The target is a bacterial four helix bundle protein.

Target sequence: MAFAFEKLLVYQKSVDFVDAVCTATEQFLRGYGFLVDQLNRAALSISSNIAEGNGRFTKAERKHFFGIARGSVQECVPQLELAKRRGLIDEPKHVKLKSQLEDISRMLSGLINGLENREI

Starting minibinder sequence: MRNFNFTSEEDRNLYWYYAIARTLQELRLRQGRIISRRLARRLVGDNPELFEAFMEGVEEVVEENR

Predicted structure:
Amino acid sequence: MAFAFEKLLVYQKSVDFVDAVCTATEQFLRGYGFLVDQLNRAALSISSNIAEGNGRFTKAERKHFFGIARGSVQECVPQLELAKRRGLIDEPKHVKLKSQLEDISRMLSGLINGLENREI
Amino acid sequence: MRNFNFTSEEDRNLYWYYAIARTLQELRLRQGRIISRRLARRLVGDNPELFEAFMEGVEEVVEENR
């Protein structure tokens, strides 16, 4: 049985991002375990907070968790920048990953706006 | 399949990690790859219950595709 959040496009895109991040961080040089851990966990947090937000009953609770997910998107940005500056990911990979984050951020903002504009 | 108590916030979080793990492992199997316990630990962190739920999701997908 599939839950409603599993069909949500932003959730699916967030799991795509987790996979892309894990694929990249598996290639990181030794000594960067702290960045691997921070980036992997921030990426996973996006997906888990989307799932939590979609499962909530009130608009306020849903907006809260979608907001936390958006915050996790923002956490990834400086970590990806550091990875690029340290040569752990090249410029094309950085552009792709950042583009995925921007897409997810836009989708989350759209969901939050939809909750604010929707009448009962 | 693990039984989850959806009235508990803790059990909902366990299910989210299990469900994410299933989706992620399905994607990686298309590339011939299996999520290792080391990668799972790095994704989940030190919470043993979340880690085991995540690994249950991984292992179920692998078994289903054996």

All structures and changes in binding described here are computational predictions, not measurements.

## Variant 1: positions 17 and 24

What happens when the binder has threonine in place of Tyr17 and isoleucine in place of Leu24?

Result: The modelled interaction gets weaker, and the starting design remains the current lead. In its first helix, Tyr17 rests on target Leu44, and Leu24 on target Val15, Val18 and Asp19. Both new side chains branch near the backbone, which may suit a helix poorly, but the variant has no reliable pose to confirm this.

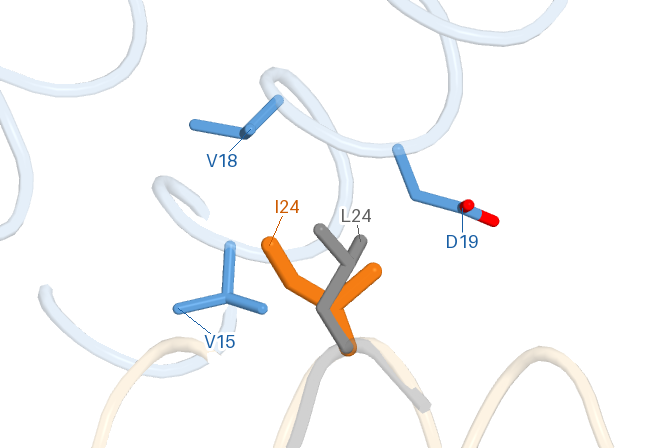
Isoleucine (orange) in place of binder Leu24 (gray), with target Val15, Val18 and Asp19 (blue). Only one of the repeated predictions is pictured each time, with dashes for its possible hydrogen bonds; only those that persist from model to model count as bonds in the text.

## Variant 2: positions 12 and 21

How does the binder fare with isoleucine in place of Arg12 and glycine in place of Ala21?

Result: The pair is disfavored by the calculation, and its placement is uncertain. Arg12 sits near the like charge of target Arg56 but forms a salt bridge with target Glu52, which isoleucine cannot do. Ala21 has no lasting target contact, so any cost of glycine may come from loosening the first helix.

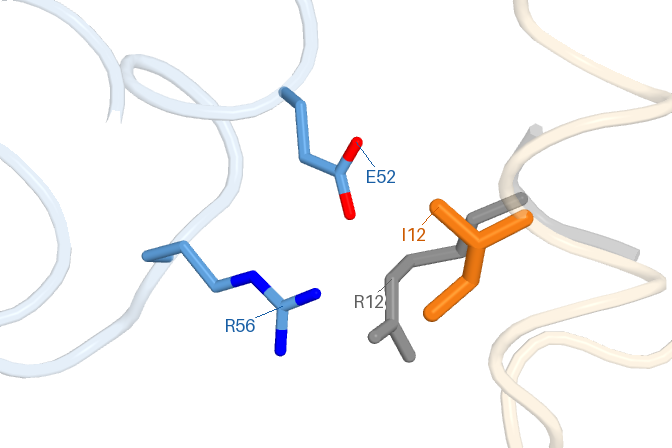
Isoleucine in place of binder Arg12, with target Glu52 and Arg56.

## Variant 3: position 23

What does arginine in place of Thr23 do?

Result: Predicted affinity is much higher, and this variant becomes the current lead. Either side chain lies against target Val15 from the first helix. Elsewhere, binder Leu27 gains contact with target Asp19, while binder Tyr15 loses its hydrogen bond to target Glu6. Arginine may favor the helix and cover the valine better, though the contacts do not explain so large a gain.

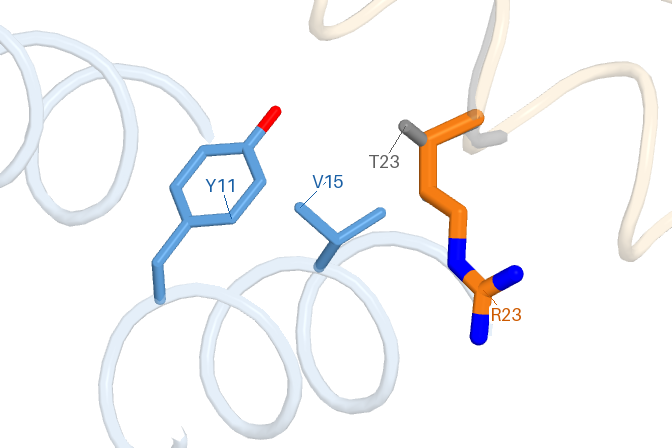
Arginine in place of binder Thr23, with target Tyr11 and Val15.

## Variant 4: position 28

What follows from alanine in place of Arg28?

Result: The variant is inferior by the score. Arg28 reaches from the first helix to form salt bridges with target Asp19 and Glu26, whereas alanine only grazes Asp19. The binder also shifts, and its Trp16 loses hold of target Ala51 and Glu52. The charge pairing probably helps position the helix in this design.

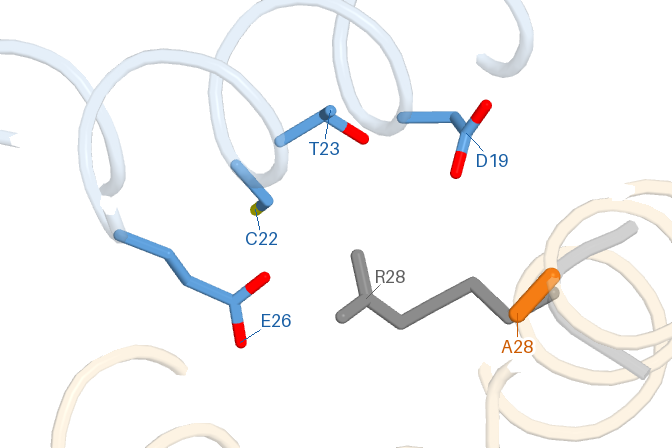
Alanine in place of binder Arg28, with target Asp19, Cys22, Thr23 and Glu26.

## Variant 5: positions 11 and 12

What about glutamate in place of Asp11 and glutamine in place of Arg12?

Result: Predicted affinity is essentially unchanged, and the current lead stays. Binder position 11 makes no steady target contact either way. Glutamine gives up Arg12's packing and salt bridge with target Glu52, but also removes a positive charge near target Arg56, so the effects may cancel.

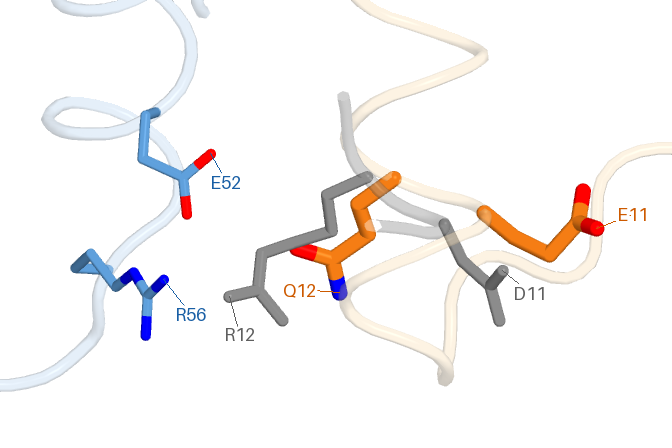
Glutamate in place of binder Asp11 and glutamine in place of Arg12, with target Glu52 and Arg56.

## Variant 6: positions 24 and 43

How do methionine in place of Leu24 and tryptophan in place of Leu43 perform?

Result: The modelled interaction gets much weaker. Methionine trades target Val15 for Cys22. On the second helix, tryptophan keeps Leu43's contact with target Cys22 but loses Asn40 and Leu44. Binder Tyr17, Leu27 and Leu39 also lose packing, although contacts form elsewhere. Crowding around target Cys22 is a plausible cause, with neither replacement singled out.

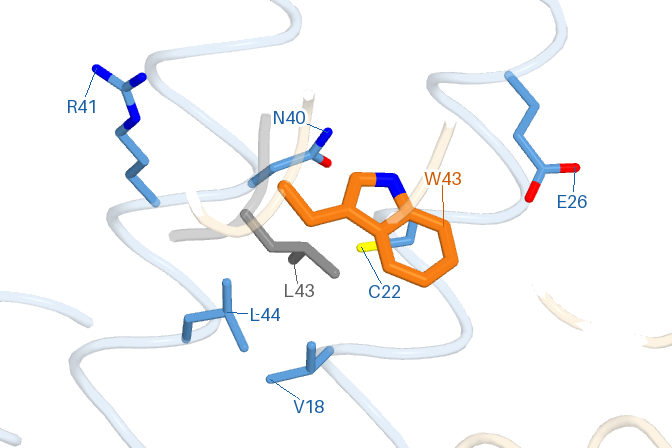
Tryptophan in place of binder Leu43, with target residues including Cys22, Asn40 and Leu44.

## Variant 7: positions 20 and 24

What comes of leucine in place of Ile20 and phenylalanine in place of Leu24?

Result: The calculation strongly disfavors the pair and gives no dependable pose. In the current lead, Ile20 nestles among target Tyr11, Leu44, Ser47 and Ser48, with binder Leu24 one helical turn away. Both replacements remain hydrophobic, suggesting that this surface is sensitive to shape and size.

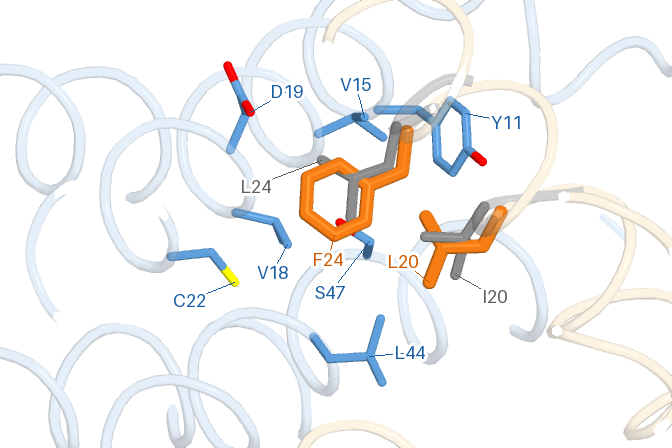
Leucine in place of binder Ile20 and phenylalanine in place of Leu24, with target residues including Tyr11, Val15, Val18 and Leu44.

## Variant 8: positions 23 and 39

What happens with threonine in place of Arg23 and isoleucine in place of Leu39?

Result: Predicted affinity is far lower, and the binder cannot be placed with confidence. In the current lead, Arg23 covers target Val15, and Leu39 meets target Cys22 from the second helix. Restoring threonine undoes the earlier large gain and could account for the loss, leaving isoleucine's own effect unknown.

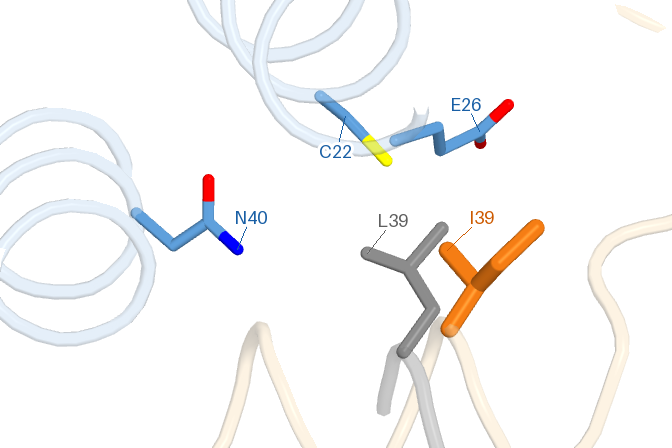
Isoleucine in place of binder Leu39, with target Cys22, Glu26 and Asn40.

## Variant 9: positions 28 and 50

How does alanine in place of Arg28 fare alongside phenylalanine in place of Leu50?

Result: By the score, this variant is inferior. The salt bridges to target Asp19 and Glu26 vanish, and the binder adopts a different pose, with alanine against target Phe34. Position 50, in the binder's third helix, has no steady target contact before or after. The loss resembles that from alanine alone.

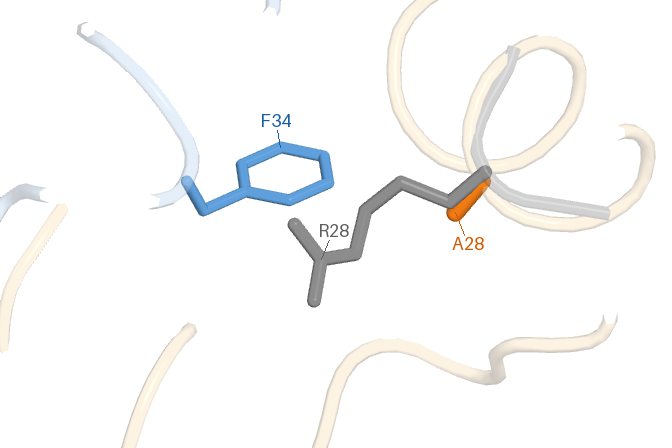
Alanine in place of binder Arg28, with target Phe34 and the old binder laid onto the new pose.

## Variant 10: positions 27 and 28

What do asparagine in place of Leu27 and methionine in place of Arg28 do?

Result: They make the modelled interaction much weaker. Asparagine hydrogen bonds to target Asp16 but gives up leucine's packing against Val15 and Asp19. Methionine only brushes target Asp19 and Cys22, without arginine's salt bridges. The new hydrogen bond, and a contact between binder Arg23 and target Gln12, apparently cannot compensate.

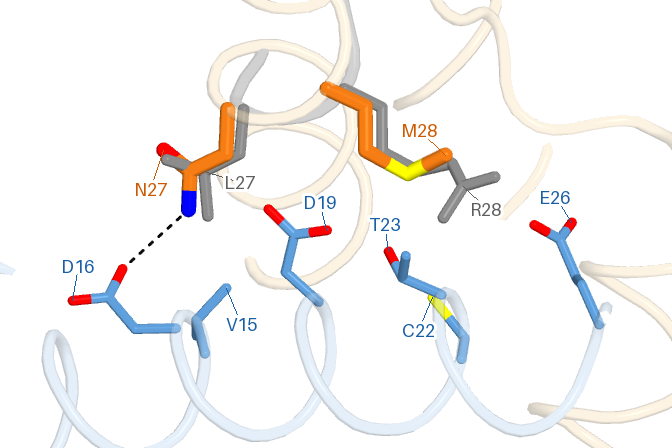
Asparagine in place of binder Leu27 and methionine in place of Arg28, with target residues including Val15, Asp16, Asp19 and Glu26.

## Variant 11: positions 13 and 31

What about arginine in place of Asn13 and arginine in place of Gln31?

Result: The calculation favors this variant, and both replacements join the current lead. Gln31, on the first helix, only skims target Asp19 and Thr23, whereas arginine forms a salt bridge with Asp19. Binder Tyr15 also regains its hydrogen bond to target Glu6. Position 13 has no steady target contact either way, so the new charge pair is the likelier contributor, though it is not tested alone.

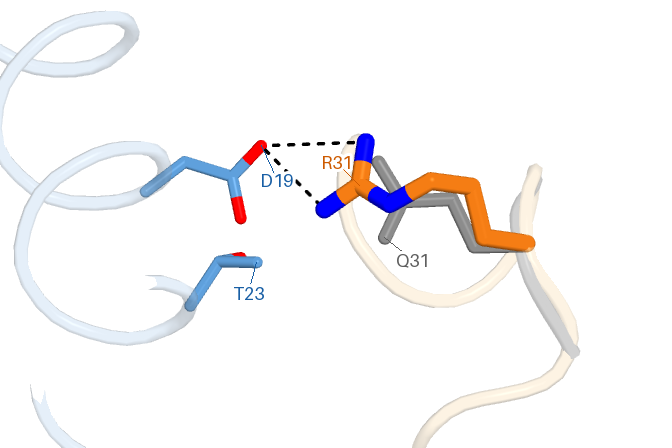
Arginine in place of binder Gln31, with target Asp19 and Thr23.

## Variant 12: position 24

What follows from histidine in place of Leu24?

Result: Predicted affinity is much lower. Histidine hydrogen bonds to target Asp19 and touches Cys22, but abandons Val15 and Val18. Despite gains elsewhere, binder Tyr17 loses target Ser48, and binder Arg33 loses its salt bridge to target Glu26. A polar ring seems a poor substitute for leucine against the hydrophobic valines.

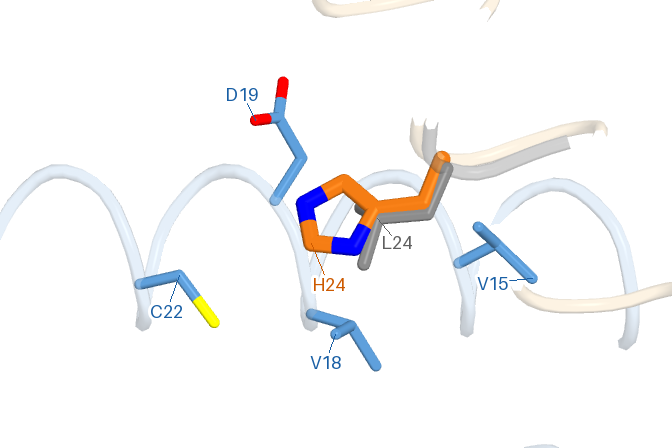
Histidine in place of binder Leu24, with target Val15, Val18, Asp19 and Cys22.

## Variant 13: positions 27 and 33

How do proline in place of Leu27 and tyrosine in place of Arg33 perform?

Result: The pair is far inferior by the score. Neither new residue holds a target contact, so packing against target Val15 and Asp19 is lost, along with the binder loop's salt bridge to target Glu26. Binder Ala19 also leaves target Phe5. Proline lacks a backbone amide hydrogen and may distort the first helix.

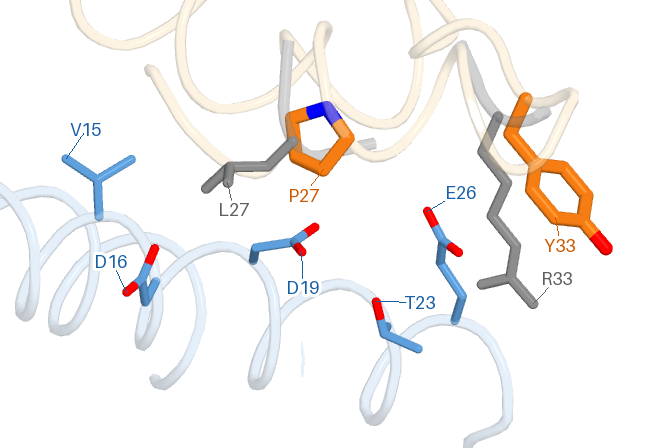
Proline in place of binder Leu27 and tyrosine in place of Arg33, with target residues including Val15, Asp19 and Glu26.

## Variant 14: position 43

What does tyrosine in place of Leu43 do?

Result: The modelled interaction becomes far weaker, and no trustworthy pose emerges. Leucine fits against target Cys22, Asn40 and Leu44. As with the earlier tryptophan, a bulky aromatic ring may not fit there, and this time the loss traces to position 43 alone.

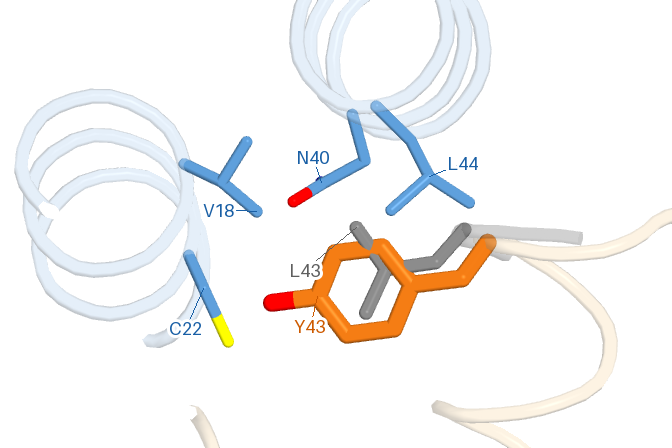
Tyrosine in place of binder Leu43, with target Val18, Cys22, Asn40 and Leu44.

## Variant 15: positions 43 and 45

What comes of tryptophan in place of Leu43 and tryptophan in place of Gly45?

Result: This combination is heavily disfavored by the calculation, and its contacts are uncertain. It removes both the leucine resting on target Cys22, Asn40 and Leu44 and a loop glycine that grazes target Arg41. Bulk at position 43 is again suspect, and the loop may also need glycine's flexibility.

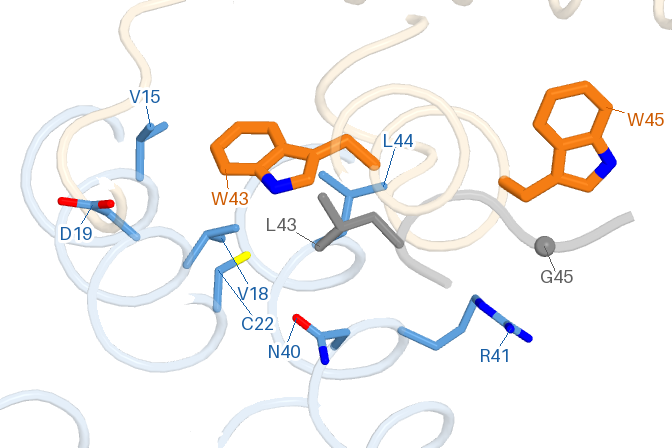
Tryptophans in place of binder Leu43 and Gly45, laid onto the earlier design's pose, with target residues including Cys22, Asn40, Arg41 and Leu44.

## Variant 16: positions 17 and 54

What happens with phenylalanine in place of Tyr17 and serine in place of Phe54?

Result: Predicted affinity drops sharply. Phenylalanine keeps tyrosine's contacts with target Leu44 and Ser48, and serine loses only a glancing touch on Leu44, so the contacts explain little. A small polar residue in the third helix might undermine the binder's fold, but tyrosine's missing hydroxyl could also matter.

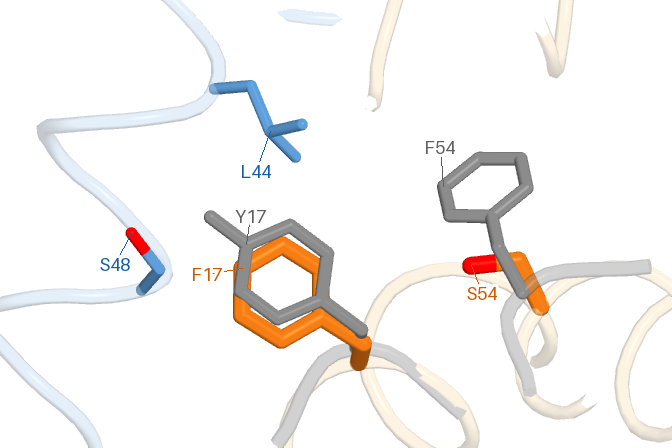
Phenylalanine in place of binder Tyr17 and serine in place of Phe54, with target Leu44 and Ser48.

## Variant 17: position 41

How does the binder fare with lysine in place of its Arg41?

Result: The modelled interaction is about as strong as before, and arginine stays. Either side chain on the second helix makes only marginal contact with the target's own Arg41. Keeping the charge at a peripheral position probably leaves little to change.

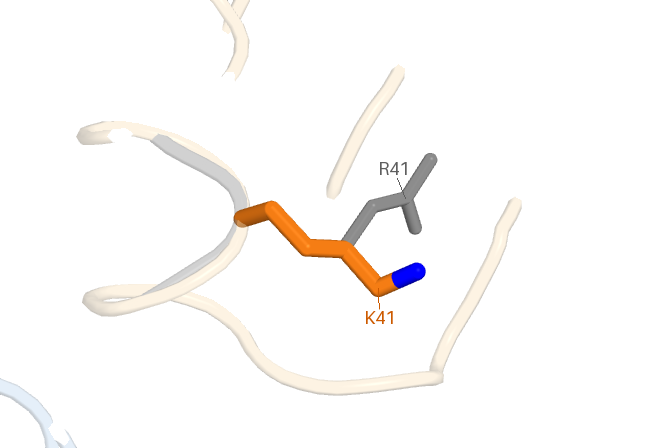
Lysine in place of binder Arg41, with no target residue close enough to be drawn.

## Variant 18: positions 44 and 45

What about threonine in place of Val44 and aspartate in place of Gly45?

Result: The variant is greatly inferior by the score. Aspartate forms a salt bridge with target Arg41, and others appear elsewhere. However, threonine loses valine's light contacts with target Arg41 and Leu44, and binder Tyr17 leaves target Ser48. Disturbing the end of the second helix may cost more than the charge pairs return.

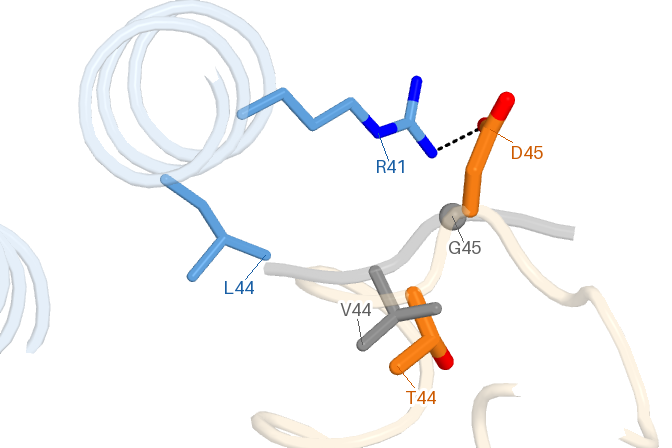
Threonine in place of binder Val44 and aspartate in place of Gly45, with target Arg41 and Leu44.

## Variant 19: positions 16 and 28

What do isoleucine in place of Trp16 and methionine in place of Arg28 do?

Result: The modelled interaction gets stronger, and both replacements are kept. Isoleucine loses tryptophan's hydrogen bond to target Glu52, but retains packing against Phe5, Ala51 and Glu52 and adds Ser48. Methionine gives up the salt bridges to target Asp19 and Glu26. Binder Tyr15 gains packing against target Glu6, while binder Leu24 loses target Val15. Isoleucine may fit better, and binder Arg31 and Arg33 may now make Arg28 dispensable, but neither replacement is tested alone.

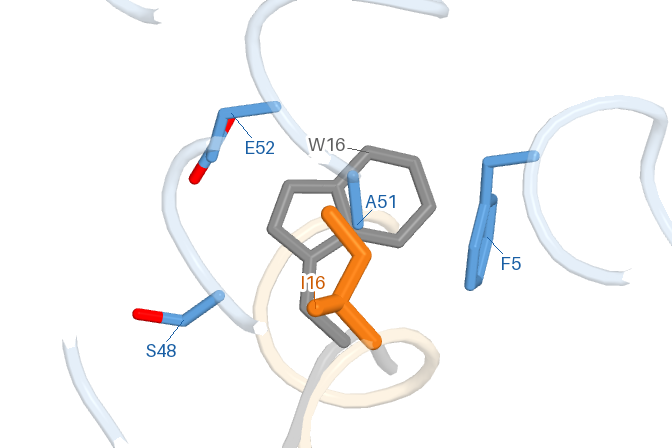
Isoleucine in place of binder Trp16, with target Phe5, Ser48, Ala51 and Glu52.

## What does this target want from a binder?

Variant 19 is the best overall, with far higher predicted affinity than the start. It carries arginine in place of Asn13, Thr23 and Gln31, isoleucine in place of Trp16, and methionine in place of Arg28.

Its sequence: MRNFNFTSEEDRRLYIYYAIARRLQELMLRRGRIISRRLARRLVGDNPELFEAFMEGVEEVVEENR

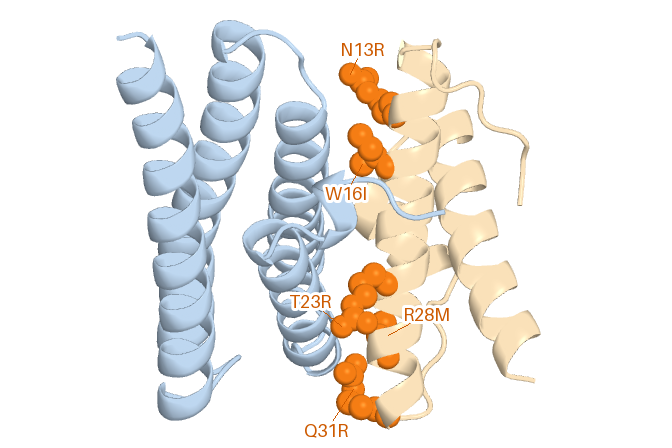
The whole final complex, with the target pale blue, the binder pale orange and side chains that differ from the start as orange spheres.

The predictions favor a closely fitted hydrophobic face on the binder's first helix: Tyr15, Ile16 and Ala19 around target Phe5, Tyr17 and Ile20 against target Leu44 and Ser48, and Leu24 and Leu27 over target Val18 and Val15. The second helix adds Leu39 and Leu43 against target Cys22. At binder position 23, arginine is strongly preferred to threonine.

Around this face, they favor arginines opposite acidic residues. Binder Arg13, Arg31, Arg33 and Arg42 pair with target Glu52, Asp19, Glu26 and Asp37, respectively, while binder Glu9 meets target Arg56.

They disfavor large aromatics at binder position 43, histidine at 24 and, at least without Arg31, alanine at 28. Paired replacements also suggest caution in changing binder Tyr17, Ile20, Leu27, Val44, Gly45 and Phe54. A new hydrogen bond or salt bridge is generally not favored when it comes at the cost of existing packing.